Interviewer: We have a 68-residue minibinder against a Burkholderiales protein, annotated as N-acetylglutamate synthase and related acetyltransferase, possibly just one domain of it.

The target sequence: MTELNMLVRKIFPEELAWANEQYSEINFKLSTESDLIAIAEINGVKAGLGRLCAVDNKAGELGGMFVLPDFRGHAIAANIVDFLLKNSNYSTLYCLAFAHLEVFYKRFGFLPVDETKSVPKEVTDKFLWCRDTYDSSVLLMCREEFFTD

The starting design: NKPPKYIILALDPDPEAVREYLKNLLKKLKKENPGLSDEEIIEKAREEGYVEKGVKRTKKVLRKIIKE

The predicted pose of the binder on its target:
Amino acid sequence: MTELNMLVRKIFPEELAWANEQYSEINFKLSTESDLIAIAEINGVKAGLGRLCAVDNKAGELGGMFVLPDFRGHAIAANIVDFLLKNSNYSTLYCLAFAHLEVFYKRFGFLPVDETKSVPKEVTDKFLWCRDTYDSSVLLMCREEFFTD
Amino acid sequence: NKPPKYIILALDPDPEAVREYLKNLLKKLKKENPGLSDEEIIEKAREEGYVEKGVKRTKKVLRKIIKE
């Protein structure tokens, strides 16, 4: 009896080159070893990537999320997000995504950025560039981690 | 026609890599289609080469690059 087995984990150091081959193929920023890169595998076969990259000491960016076409569905992406959130030390996470993914990311506590929030310049510059460059609507979303005092 | 190679759920583009890719794509399309206008080439570029629906580039950015 064959079962589908999904594993989401941090990449091994030697897998950085493979991850960057994928990111290069889609013209995304390349990662360094300082990034938290999660890989999803289905029965040992690489199926998707996602990462957390530092913005500053308190804020990170959840980005570089993709699933390879033989492994369709939001279930793989959702498990990558769960892994990244579980392993995040940031108080604030930003995410840039096409607007049709708003409902998907809202499940994880991401909300579209409202006008009153202070957003680091690096993030706003990237957001505006994406909106100028992609035909599809792009959202900047933000997730806050709260601690009860 | 072709299934997408990547299904993108969160963005982190490298602007210089994107610019270089688009420049090379436009150059290739002009060489392959010497009778087409810049606007026709731009429209062909918007239909080609990206990994899923919704990653098309704006005409604004393509007009900027094609003039380089």

How does the binder sit?

Designer: Its strand, residues 7 to 10, pairs with the target backbone at Gly64, Met65 and Val67. Next, binder Leu11 lies against target Leu96, Ala97, Phe98, Tyr134 and Val138, and binder Asp12 forms salt bridges with target Arg51 and Lys126. The binder's first helix touches target Asn27 and Trp129, while its loop at 55 to 58 runs along target residues 132 to 135. All structures and binding changes here are computed, with no measurement to confirm them.

Interviewer: Each round is compared with the reference, the best design so far. What do L11V and D14Y do to the start?

Designer: Predicted affinity stays about level. Binder Val11 keeps the backbone hydrogen bond to target Leu96, giving up Ala97 and Val138 but reaching Phe28. Binder Tyr14 keeps its backbone bond to target Asn27 and loses contact with Lys29. Neither replacement is kept.

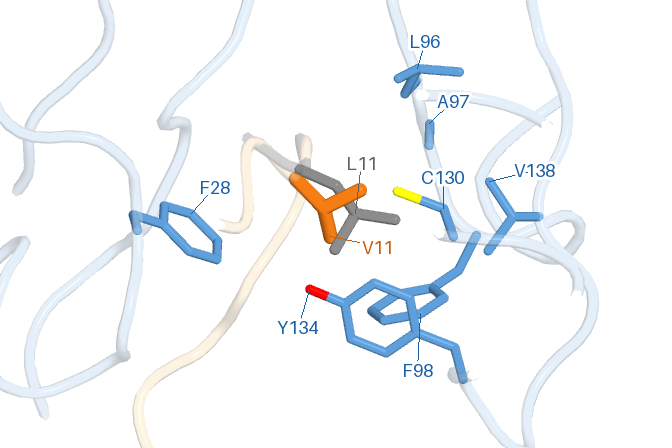
L11V among target Phe28, Leu96, Phe98 and Tyr134, with the old side chain gray, the new one orange and the target's residues blue. Each close-up shows one of several predicted models, with close polar atoms joined by dashes; the text goes by what most predictions agree on, which may be fewer bonds.

Interviewer: And Y6L with I7V?

Designer: The model sees no real difference. Binder Leu6 lacks tyrosine's hydrogen bond to target Gln22 and its contact with Glu25, but still covers Ile26, Phe66 and Leu68. Binder Val7 retains the backbone bond to target Val67. Those surviving contacts may be the ones that matter. The reference stands.

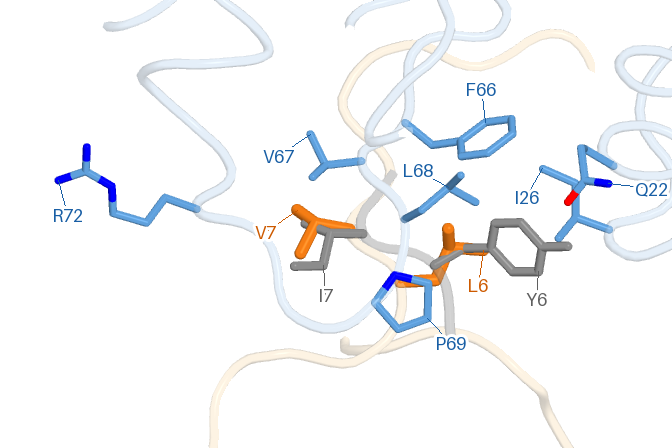
Y6L and I7V near target Gln22, Ile26, Phe66, Val67 and Leu68.

Interviewer: What about T58S?

Designer: It is predicted to be neutral, and is not adopted. Serine keeps threonine's hydroxyl, and the binder residue still hydrogen-bonds to the backbone of target Asp132 and Thr133. The methyl group seems dispensable.

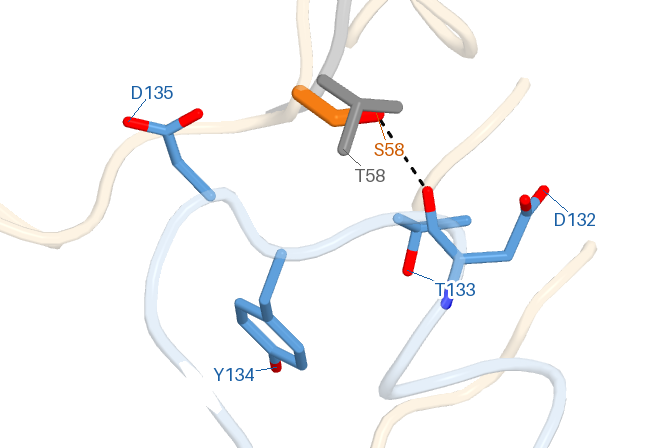
T58S beside target Asp132 and Thr133.

Interviewer: How do L9V and A10T fare in the strand?

Designer: Predicted affinity holds steady. The shorter binder Val9 loses target Phe66, Val67 and Leu101, resting on Met65, Ala77 and Tyr105. Binder Thr10 adds contact with target Tyr105 and side-chain hydrogen bonds to the Gly64 and Met65 backbone. One replacement may offset the other, and neither is carried forward.

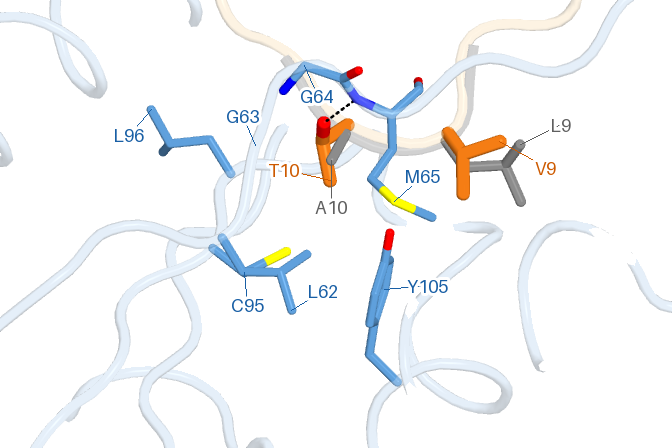
L9V and A10T with target Gly63, Gly64, Met65 and Tyr105.

Interviewer: What happens with K56P in the loop?

Designer: That brings a predicted loss. Binder Lys56 lies against target Asp135 and bonds to its backbone, whereas the proline touches only Thr133. Binder Val55 also loses target Phe98, and binder Arg57 no longer nestles against Thr133 and Tyr134. Proline restricts the backbone, which in this sequence may unseat the loop. Lysine stays.

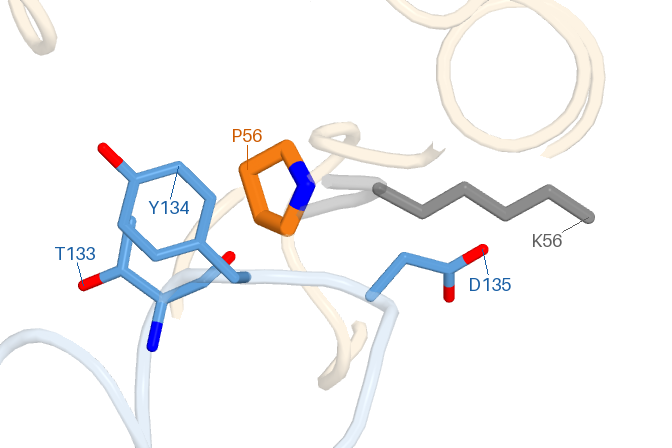
K56P near target Thr133, Tyr134 and Asp135, with the old binder laid onto the new pose.

Interviewer: And next door, R57F?

Designer: Predicted affinity rises. Binder Arg57 lies on target Thr133 and Tyr134 and hydrogen-bonds to the latter. Phenylalanine gives up that bond but touches both residues, and binder Pro13 and Val51 now meet target Tyr134, though binder Leu11 loses it. A nonpolar ring plausibly suits this aromatic patch better than a flexible, charged chain. This becomes the reference.

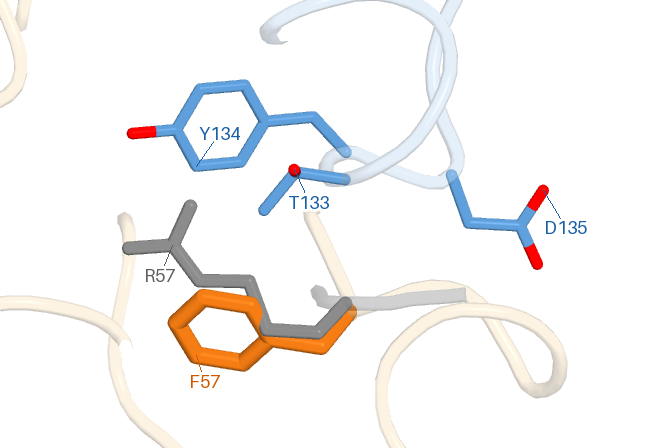
R57F beside target Thr133 and Tyr134.

Interviewer: On that background, what do D14N and K56P do?

Designer: By the model, the binder is more likely to bind, and both are carried forward. Binder Asn14 drops a negative charge, keeps its contacts with target Asn27 and Lys29, and adds Phe28. Binder Pro56 now preserves the backbone bond to target Asp135 and touches both that residue and Phe98. Perhaps the neighbouring Phe57 lets proline sit differently than before, but the gain cannot be assigned to either replacement alone.

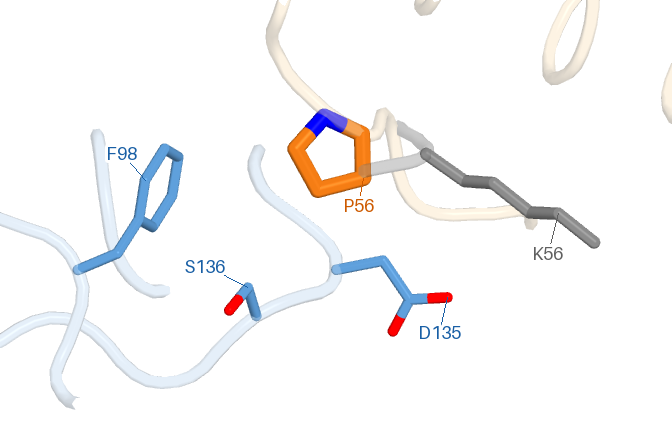
K56P with target Phe98, Asp135 and Ser136.

Interviewer: How does T58S behave on this reference?

Designer: Again there is no appreciable predicted change. Binder Thr58 here rests on target Thr133, Tyr134 and Asp135. Serine trades that packing for side-chain hydrogen bonds to the Asp132 and Thr133 backbone, and binder Lys60 gains a salt bridge to target Asp132. The exchange appears even, so threonine remains.

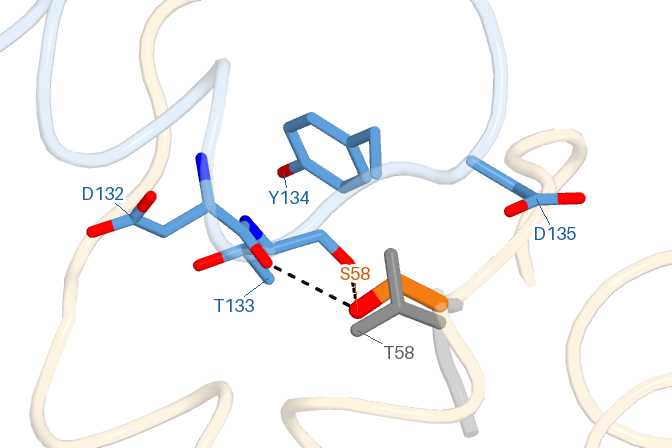
T58S alongside target Asp132, Thr133, Tyr134 and Asp135.

Interviewer: What about Y21A with P56I?

Designer: They come out level with the reference in predicted affinity. Binder Ala21 hardly reaches target Asn27, where the tyrosine rests, though binder Lys53 gains a hydrogen bond there. Binder Ile56 loses target Phe98 but keeps the backbone bond to Asp135, so that bond does not require proline. Neither is adopted.

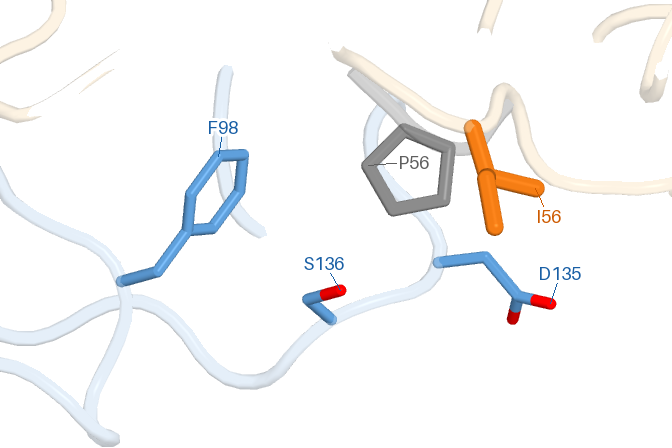
P56I near target Phe98 and Asp135.

Interviewer: And F57Y with T58S?

Designer: Predicted affinity falls, so both are dropped. Binder Tyr57 still lies on target Thr133 and Tyr134, while binder Ser58 loses Tyr134 and Asp135 and bonds to the Asp132 backbone. Since T58S alone is neutral on this reference, suspicion falls on the tyrosine or the combination. Its hydroxyl may be poorly accommodated, though the contacts don't show why.

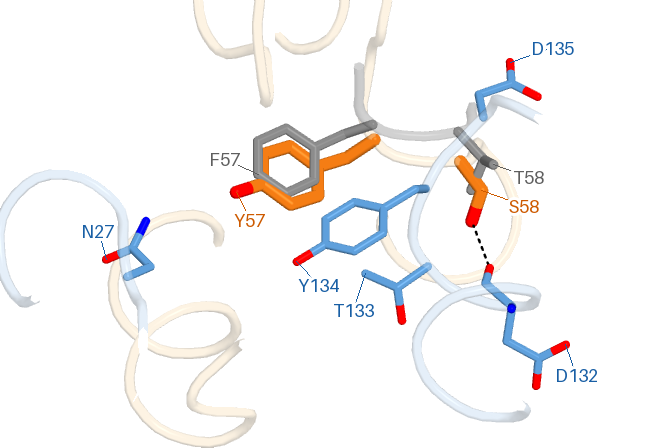
F57Y and T58S with target Asp132, Thr133, Tyr134 and Asp135.

Interviewer: What comes of N14S and F57E?

Designer: The model makes this design less likely to bind. Binder Ser14 keeps target Asn27 and Lys29 but loses Phe28. Binder Glu57 only grazes target Thr133 and Asp135 and leaves Tyr134. Exchanging a ring for an acid near an aspartate could be costly, but the serine may contribute too. The reference is unchanged.

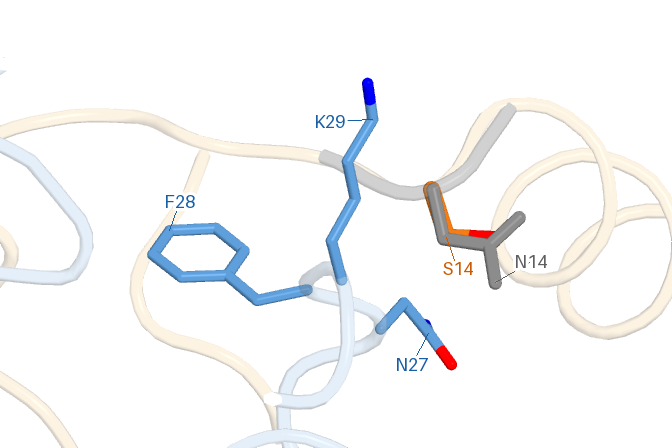
N14S beside target Asn27, Phe28 and Lys29.

Interviewer: What does V55Y do?

Designer: It gives a predicted loss and is set aside. Like valine, binder Tyr55 touches target Phe98 and Tyr134, and it adds a hydrogen bond to the Ile26 backbone. But binder Pro56 loses target Phe98. The larger ring may disturb the loop's fit more than the new bond repays.

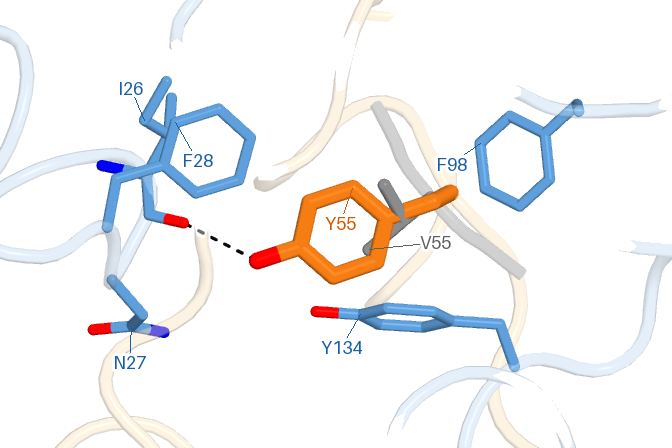
V55Y among target Ile26, Phe98 and Tyr134.

Interviewer: And Y21L in the first helix?

Designer: Predicted affinity goes down. Binder Leu21 scarcely meets target Asn27, and binder Val55 and Pro56 lose target Tyr134 and Phe98, respectively. Alanine also gives up most of the Asn27 contact, yet is neutral alongside P56I, so that contact alone is not a clear explanation. Tyrosine stays.

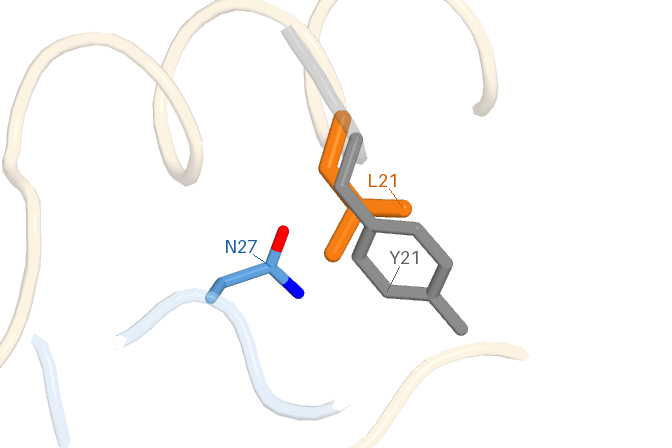
Y21L next to target Asn27.

Interviewer: What about P15T, at the start of that helix?

Designer: The prediction is essentially unchanged. Binder Thr15 rests on target Trp129 as proline does, and no other contact shifts. The proline ring seems optional, but the reference keeps it.

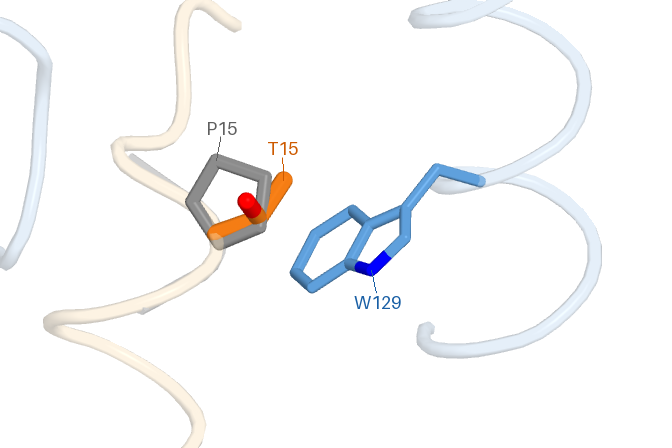
P15T against target Trp129.

Interviewer: How do L9M and F57V fare?

Designer: They match the reference in predicted affinity without displacing it. Binder Met9 keeps its backbone bonds and exchanges target Phe66 and Val67 for His74 and Phe104. Binder Val57 makes only glancing contact with target Thr133, Tyr134 and Asp135. Methionine may be compensating, or a small nonpolar residue may suffice at 57; the pair cannot tell us which.

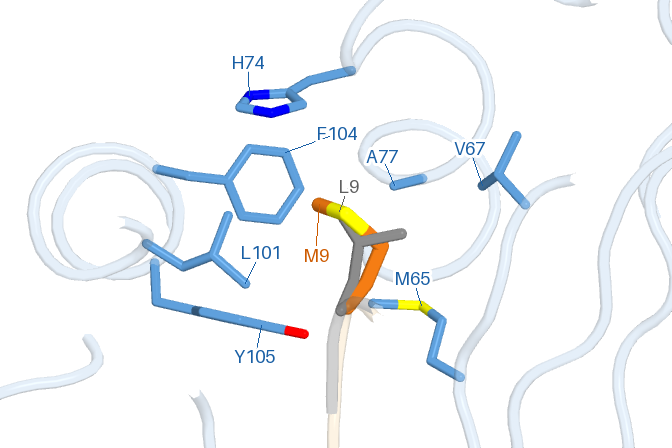
L9M among target Met65, Val67, His74, Ala77, Leu101 and Phe104.

Interviewer: And I8V with L11M?

Designer: Binding becomes less likely, by the model, and neither is kept. Binder Val8 still touches target Phe28. Binder Met11 retains leucine's contacts except target Cys130, while binder Val55 loses target Tyr134 and binder Pro56 loses Phe98. A branched side chain may fit better at 11, but the shortening at 8 could also be responsible.

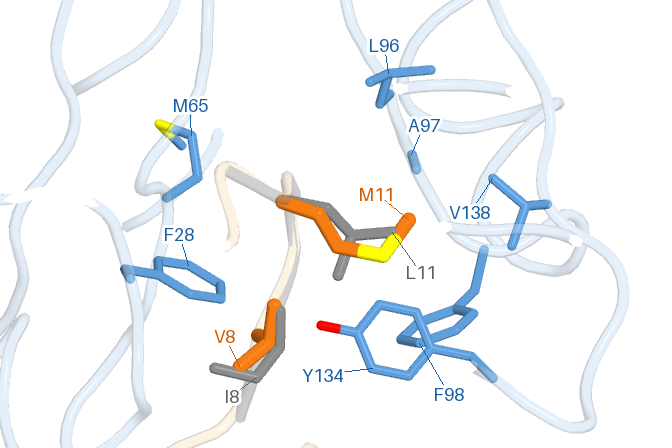
I8V and L11M with target Phe28, Leu96, Ala97, Phe98 and Tyr134.

Interviewer: What happens with I7W?

Designer: Predicted affinity falls. The backbone bond to target Val67 survives, but binder Trp7 lies on Val67 and His74, leaving isoleucine's partners Pro69 and Arg72. Binder Leu9 also loses target Val67. Since valine is tolerated at 7 in an earlier pair, bulk is a plausible problem. Isoleucine stays.

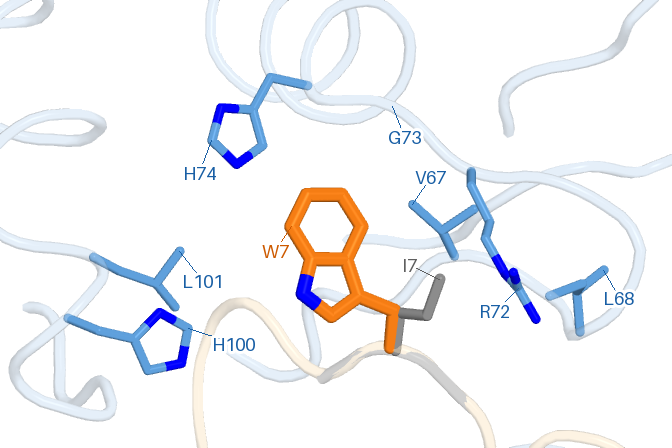
I7W near target Val67, Arg72 and His74.

Interviewer: And L9I with L11Q?

Designer: The result is a predicted loss, and the reference stands. Binder Ile9 keeps most of leucine's contacts, exchanging target Phe66 for packing on Tyr105. Binder Gln11 gains a backbone bond to target Gly64 but loses Ala97, Cys130 and Val138. A polar amide probably suits this largely nonpolar pocket poorly, although its effect is not isolated.

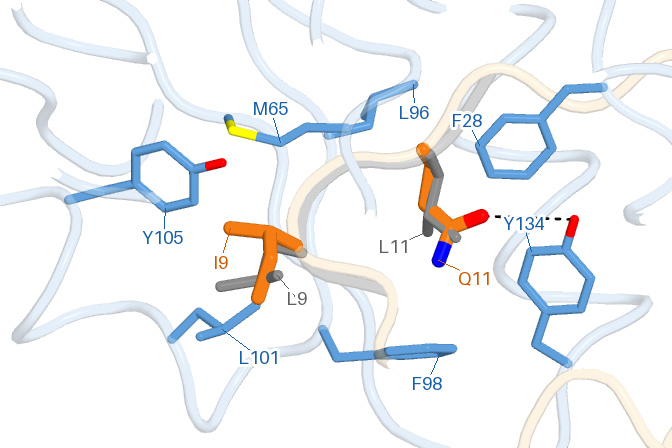
L9I and L11Q among target Met65, Leu96, Phe98, Leu101, Tyr105 and Tyr134.

Interviewer: Which design is best overall?

Designer: The one carrying R57F, D14N and K56P. It shows a large predicted gain over the start, and its interface is modelled with confidence.

Its sequence: NKPPKYIILALDPNPEAVREYLKNLLKKLKKENPGLSDEEIIEKAREEGYVEKGVPFTKKVLRKIIKE

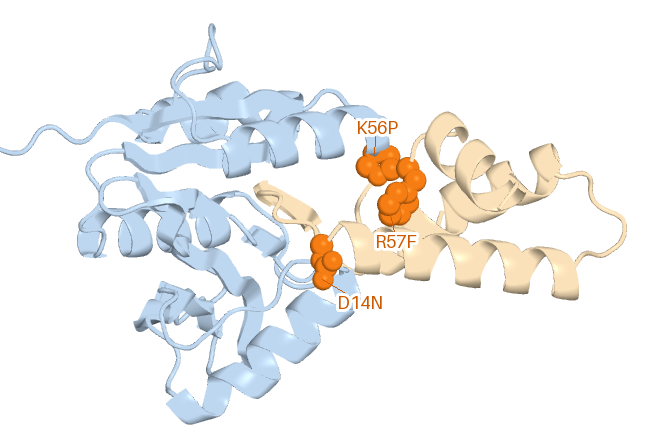
The whole final complex, with the target pale blue, the binder pale orange and the side chains that differ from the start as orange spheres.

Interviewer: So what does this target want from a binder?

Designer: The predictions favor a strand paired with target residues 64 to 67, with a moderate aliphatic residue at binder position 7 and a nonpolar one at 9, facing target Ala77 and Leu101. They favor a branched nonpolar residue at 11, against target Leu96 and Phe98. Binder Asp12 pairs with target Arg51 and Lys126 in both the starting and best designs, though no round tests replacing it.

In the binder's loop at 55 to 58, they favor compact valine at 55, a backbone bond from 56 to target Asp135, and phenylalanine at 57 against target Thr133 and Tyr134, the only gain isolated to one replacement. Proline at 56 is favored in company with Asn14 and Phe57, but not alone in the starting design. Position 58 accepts threonine or serine, and 6 and 15 allow some latitude.

The predictions argue against tryptophan at 7, tyrosine at 55 and leucine at 21. Less firmly, because these come in pairs, they discourage methionine or glutamine at 11 and tyrosine or glutamate at 57.